A nanobody against a helical face of ribosomal protein L7ae

The helical site on 50S ribosomal protein L7ae mixes leucines and aromatic rings with serines, lysines, glutamates and an arginine. The chemical problem is to cover nonpolar surface without stripping water from polar groups and leaving them unpaired.

Target sequence: MKNNEEKIYSFLGLAMRAGKIVSGDDSTLLELRRGNIKLVIIADDASDNTKKLFKDKSSFRNIPYVNFSTKLQLGLSLGKAPRAVLGIKDQGFSDKIMELINSMNK

Starting nanobody: EVQLLESGGGEVQPGGSLRLSCAASGFTLSSYPTSWYRQAPGKQREWVSVIWEDGDTFYAESVKGRFTISRDNAKNTLYLQMSSLRAEDTAVYYCVRISMYSEGGLYFHFDYWGQGTLVTVKP

The two are predicted to dock like this:
Amino acid sequence: MKNNEEKIYSFLGLAMRAGKIVSGDDSTLLELRRGNIKLVIIADDASDNTKKLFKDKSSFRNIPYVNFSTKLQLGLSLGKAPRAVLGIKDQGFSDKIMELINSMNK
Amino acid sequence: EVQLLESGGGEVQPGGSLRLSCAASGFTLSSYPTSWYRQAPGKQREWVSVIWEDGDTFYAESVKGRFTISRDNAKNTLYLQMSSLRAEDTAVYYCVRISMYSEGGLYFHFDYWGQGTLVTVKP
């Protein structure tokens, strides 16, 4: 992997194929309500309404959330159409993704 | 042509150890992220471990501390050292190459899989 960003995208693909990611507004909101989400990722270019909705719903449940990447790139990493929102369903994957994002900001 | 061939599976007692091998041909193993997956009878395929090109590794929580992924670049071979094996580790184990492509953005395909090697941990 040439940099941490590319490692993050390959890891999202791994997590998707392991069944640990839900994507899309409706599916992610459903799983968030069910208590199955450990981290919410919101694309930087998601609409203001989408950003507010998922920030509010995640904060209410004390679930961490982060703004990262674009709808197009998030979708491509999962082998899907553009995705404004992802939910990570596994704590281990969540922790590693956050570690990688945080090290990219340094 | 790209090929991956797993070996080293077999029957073991609980608490035992095995080392799985994945011989790669048609590409340089250390130029791609590579991963182990497993599938127990009647269950969904489960991710086990990954090693990235830079040698960084990561493990599923269910195997962390018991399994070690590694590679030997001279032999172009990926390994999974398994120890403290449990009945729930019984599965067919697969290695996979993760290929990166660029078409308007970066995306990854899991397009080369081995045929699998069976690990059976006796009850």

Numbering is sequential along each chain and follows no antibody scheme. All structures and outcomes here are computed predictions, untested by experiment.

At the start, the binder's CDR2 loop lies against target F11, L14 and K96, while CDR3 reaches from target E6 to R17 and across to L76. Each candidate makes substitutions in the binder, starting from the best design so far, and is compared with that design.

1. P to L at position 33 and I to T at position 98 leave the modelled interface about as good as before. The pose shifts: binder residue 33 moves from target M1 to S10, and residue 98 trades packing against target L14 for a hydrogen bond to R17. The starting design stays.

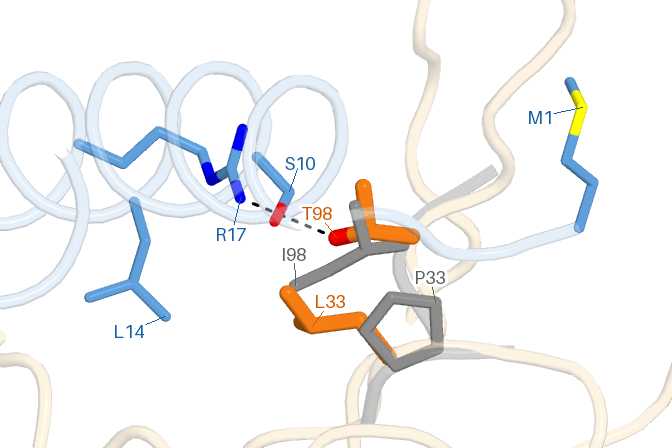
Substitutions P33L and I98T, with old side chains gray, new ones orange, and target M1, S10, L14 and R17 blue. The close-ups each come from a single predicted structure, whose polar contacts are dashed; the text counts only contacts that most of the models share.

2. With W to F at position 52, M to L at position 100 and H to N at position 109, the modelled interface improves. The tryptophan touches target M1, K7, F11 and K96 and hydrogen-bonds to S10; the phenylalanine keeps only F11. The pose shifts, bringing binder Y37 against target R17 and binder L106 against target L72 and L76. A smaller ring may allow better seating, though no substitution is isolated. All three are kept.

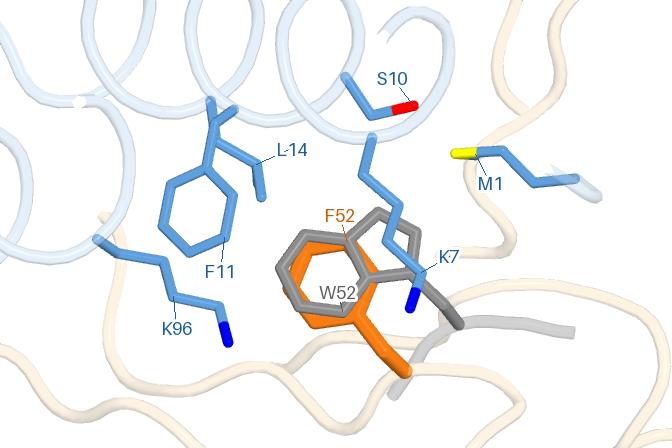
Substitution W52F, with target K7, S10, F11 and K96.

3. F to Y at position 52 and D to E at position 56 are expected to reduce affinity. Packing against target F11 and the salt bridge to target K96 both persist, so the contacts leave the loss unexplained. Neither is kept.

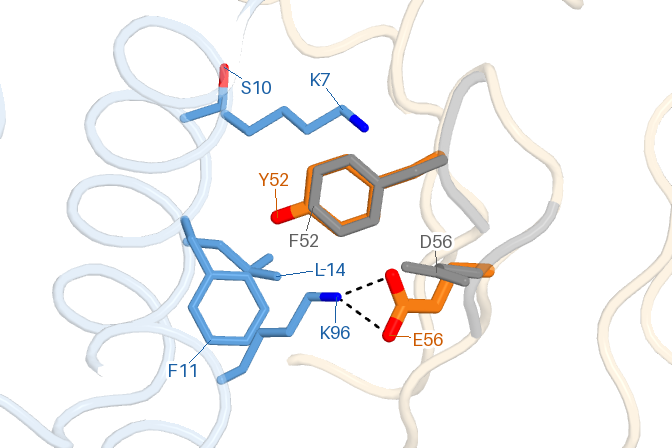
Substitutions F52Y and D56E, with target F11 and K96.

4. P to L at position 33, F to W at position 52 and N to H at position 109 make the modelled interface deteriorate sharply. No reliable pose emerges, and the candidate is dropped. Enlarging two side chains that face the same target helix may crowd it.

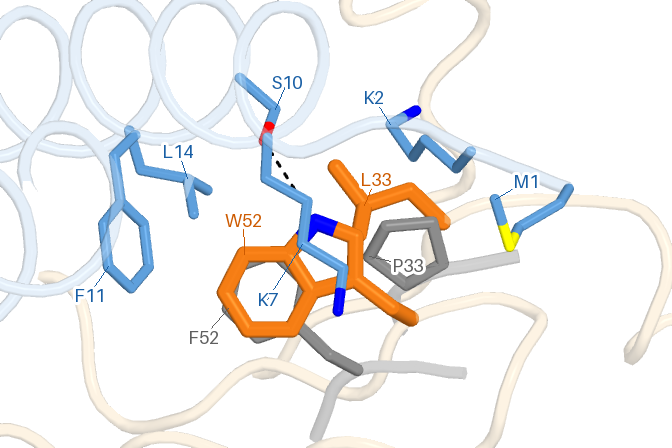
Substitutions F52W and P33L, with target M1, S10 and F11.

5. Y to F at position 32 and P to L at position 33 are expected to enhance affinity. Binder F32 only grazes target K2, while residue 33 leaves target M1 for S10 and F11, and binder F58 gains target F93. Leucine plausibly fills space against the helix, although its earlier showings suggest that it depends on its neighbours. Both carry forward.

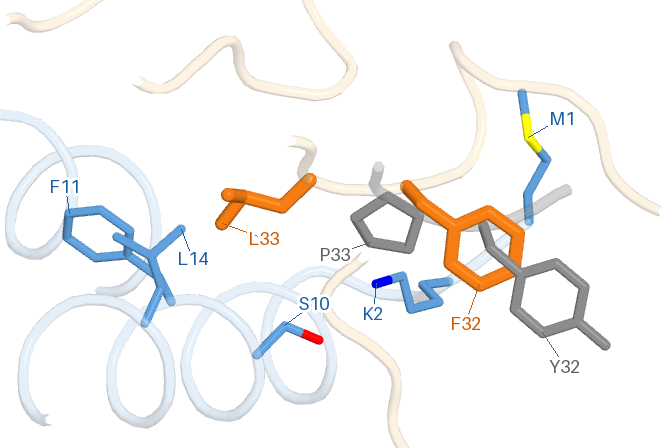
Substitutions P33L and Y32F, with target M1, K2, S10 and F11.

6. After F to Y at position 52 and D to Y at position 111, the modelled interface deteriorates greatly. The binder cannot be placed with confidence. Removing the salt bridge from its D111 to target R17 is one likely cause. Both are discarded.

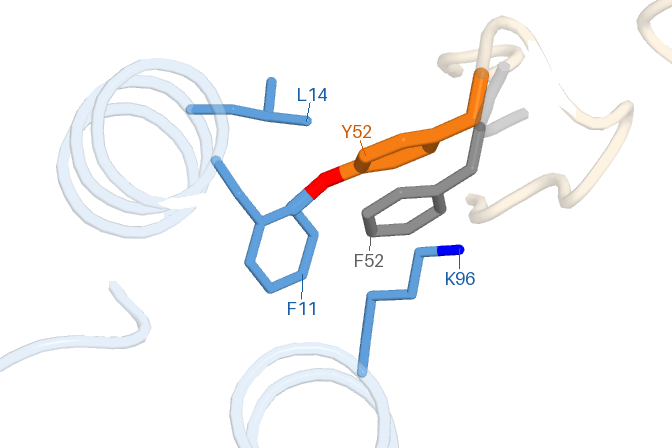
Substitution F52Y, with target F11, L14 and K96.

7. S to V at position 31 and L to M at position 33 leave predicted affinity essentially unchanged. Methionine covers target S10 and F11 as leucine does, and binder residue 31 loses only a glancing contact with target K2. The best design so far stands.

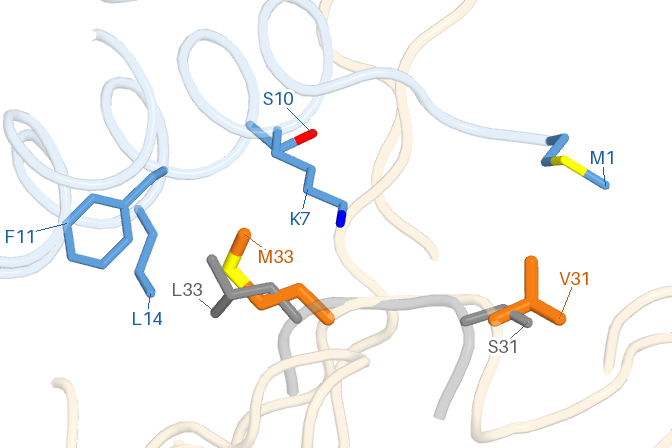
Substitutions L33M and S31V, with target S10 and F11.

8. Combining T to M at position 34, F to W at position 52, I to T at position 98 and Y to I at position 101 is expected to reduce affinity. Binder W52 adds target K7, binder T98 exchanges packing for a hydrogen bond to target R17, and the other two make no lasting contact. New contacts evidently need not mean a better fit, and the set is dropped.

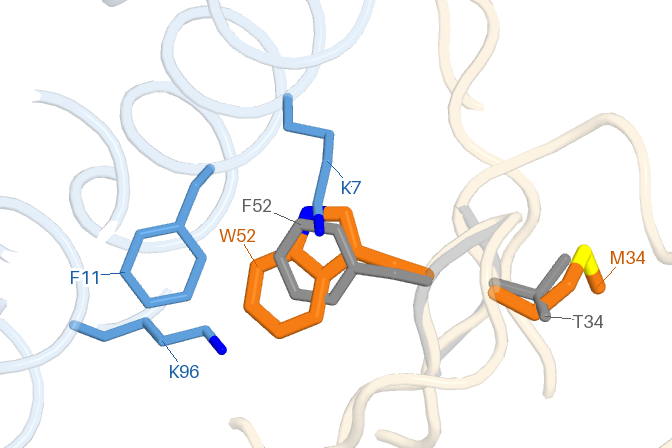
Substitutions F52W and T34M, with the old binder laid onto the new pose beside target K7, F11 and K96.

9. With F to H at position 32, F to Y at position 52 and D to W at position 56, the modelled interface deteriorates markedly. The pose shifts, and binder residue 52 leaves target F11 and K96 to hydrogen-bond with S10. Binder W56 lies against target K7 but cannot replace the salt bridge to target K96, probably a costly loss. None is retained.

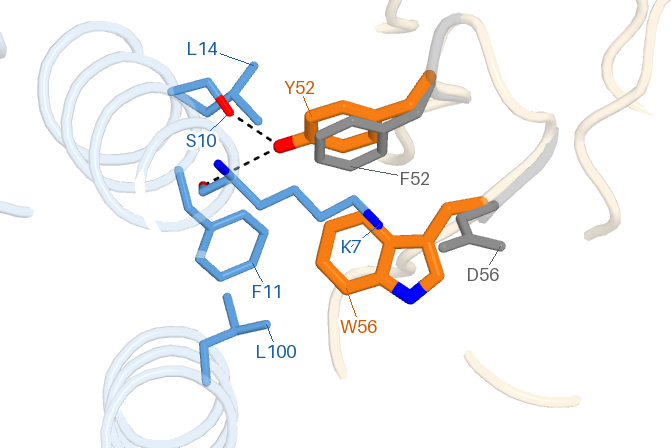
Substitutions F52Y and D56W, with the old binder laid onto the new pose beside target K7, S10 and F11.

10. I to T at position 98 and F to Y at position 108 improve the modelled interface. Binder T98 keeps target S10 but releases L14, binder Y108 stays on target L76, and binder N109 gains a hydrogen bond to the backbone of target S77. Slightly more polar side chains may suit this mixed surface, though threonine brings no gain in its earlier combinations. Both are adopted.

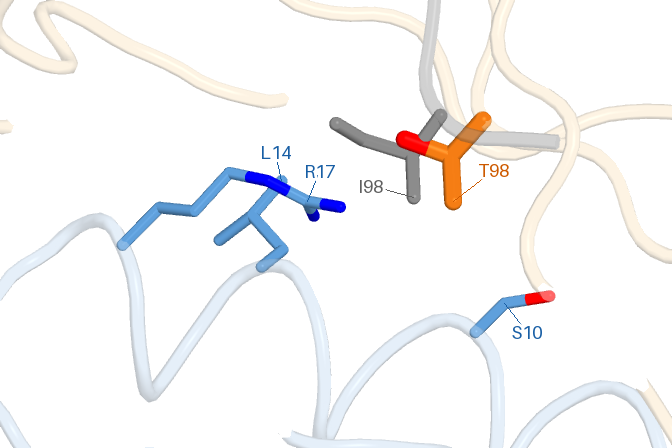
Substitution I98T, with target S10, L14 and R17.

11. T to M at position 34 and S to T at position 99 are expected to reduce affinity. Neither position holds a contact with the target before or after, so the cause may be indirect, perhaps in loop shape. Both are set aside.

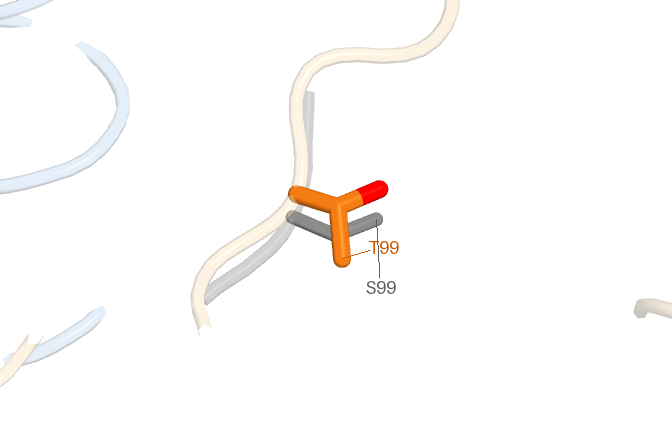
Substitution S99T, with no target residue near enough to draw.

12. With F to V at position 52, E to P at position 53, Y to I at position 101 and S to Y at position 102, the modelled interface improves. Binder V52 keeps target F11 but releases K96, binder residue 53 gives up target K7, and the other two have no stable contact. Binder F58 now reaches target F11, and binder D56 rests against target K96, suggesting that the smaller valine lets its neighbours close in. All four carry forward.

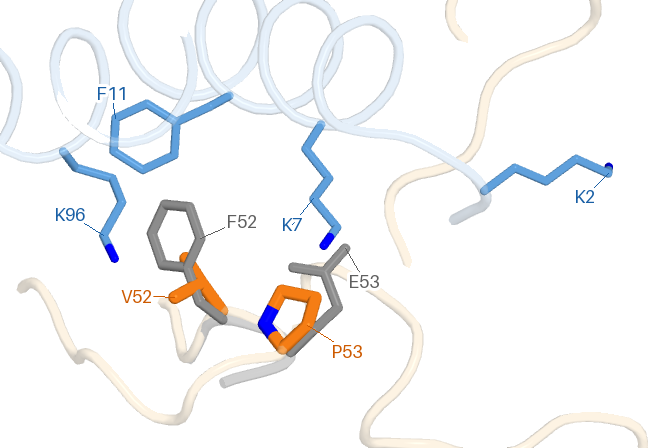
Substitutions F52V and E53P, with target K7, F11 and K96.

13. S to Y at position 31, F to D at position 58 and L to S at position 106 are expected to reduce affinity severely. No dependable pose is found, and the candidate is dropped. Small polar groups probably cannot replace binder F58 over target F11, G92, F93 and K96, or binder L106 over target L72, Q73 and L76.

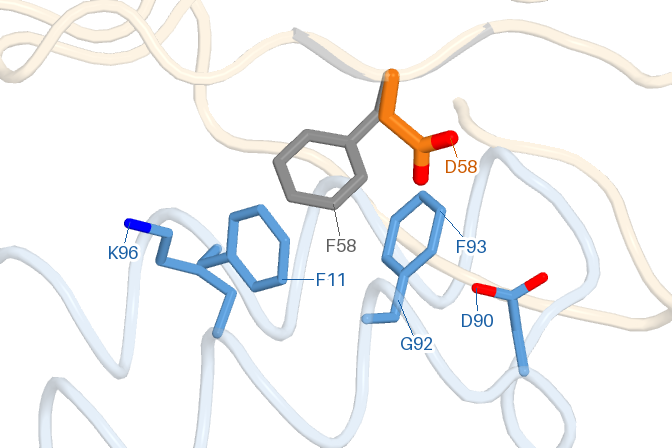
Substitution F58D, laid onto the earlier design's pose beside target F11, G92, F93 and K96.

14. After L to F at position 106 and D to G at position 111, the modelled interface deteriorates steeply. Binder F106 still covers target L72 and L76, though not Q73, while glycine abolishes the salt bridge to target R17. As in candidate 6, the missing carboxylate is a suspect, but it is not tested alone. Neither is kept.

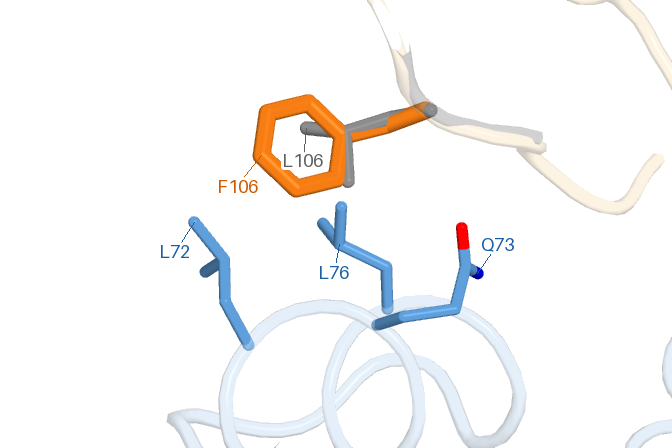
Substitution L106F, with target L72, Q73 and L76.

15. T to Q at position 98, Y to W at position 107 and N to Y at position 109 lower the predicted affinity. Binder Q98 only brushes target S10, where threonine packs. Yet binder W107 adds a hydrogen bond to target E5 and binder Y109 keeps the one to target S77, so the contacts explain the decline poorly. The candidate is discarded.

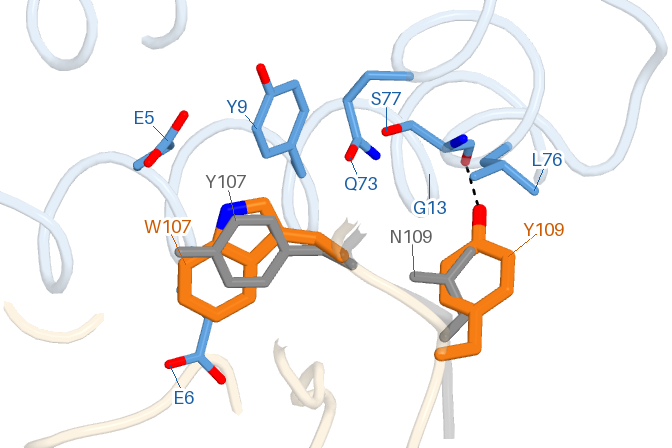
Substitutions Y107W and N109Y, with target E5, Y9, G13, Q73 and S77.

16. L to P at position 33 and L to D at position 100 cause a large deterioration in the modelled interface. Proline touches target L14 instead of S10 and F11. Aspartate loses the leucine's contact with target E6, whose like charge may repel it. Both leucines stay.

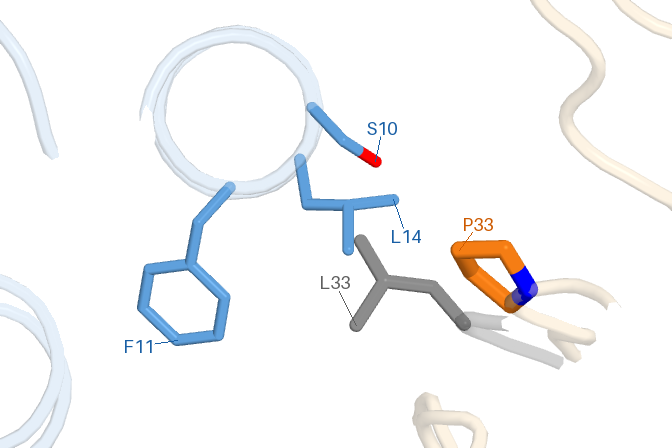
Substitution L33P, with target S10, F11 and L14.

17. F to Y at position 32 and T to I at position 98 are expected to reduce affinity greatly. No credible pose remains to explain why. Both restore starting residues, so what these positions tolerate seems to have changed with their surroundings. Neither is adopted.

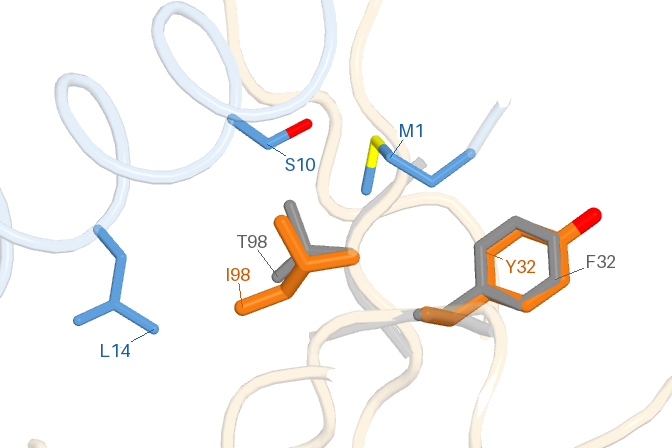
Substitutions T98I and F32Y, laid onto the earlier design's pose beside target M1, S10 and L14.

18. With F to Y at position 58, L to H at position 100 and Y to S at position 107, the modelled interface deteriorates drastically. The pose becomes uncertain, and the candidate is dropped. Serine cannot span target E5, E6, Y9 and Q73 as binder Y107 does, though either other substitution may contribute.

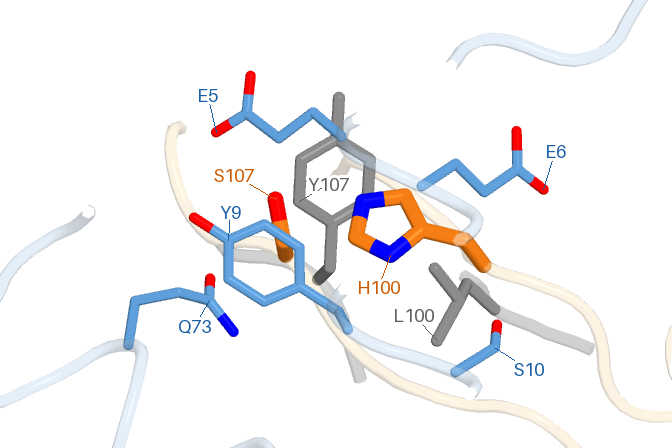
Substitutions Y107S and L100H, with target E5, E6, Y9 and Q73.

The best design overall is candidate 12, whose interface is confidently predicted and far better than the starting model's.

Final sequence: EVQLLESGGGEVQPGGSLRLSCAASGFTLSSFLTSWYRQAPGKQREWVSVIVPDGDTFYAESVKGRFTISRDNAKNTLYLQMSSLRAEDTAVYYCVRTSLIYEGGLYYNFDYWGQGTLVTVKP

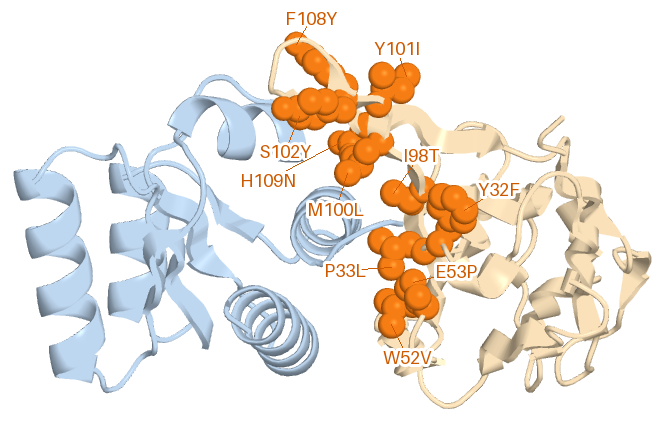
The final complex, with the target pale blue, the binder pale orange and side chains that differ from the start as orange spheres.

The predictions favor nonpolar cover over target F11, L14, A18 and F93, supplied by binder L33, W47, V50, V52 and F58. Position 33 accepts leucine or methionine. Position 52 appears to prefer a compact nonpolar side chain: every candidate introducing tyrosine or tryptophan there fares worse, though always alongside other substitutions. In CDR3, the favored arrangement sets binder L106 and Y108 on the target's L72 and L76 patch, and binder L100 and Y107 along the target's first helix near E6.

Polar groups complete the favored interface. Binder D111 pairs with target R17, binder D54 and D56 pair with target K96 despite the nearby target E99, binder N109 hydrogen-bonds to the backbone of target S77, and binder T98 sits against target S10. The predictions argue against removing the carboxylates at binder positions 56 and 111, placing an acid at 100, or putting small polar side chains at 58, 106 and 107. Each preference is inferred from combined substitutions and may depend on the neighbouring residues.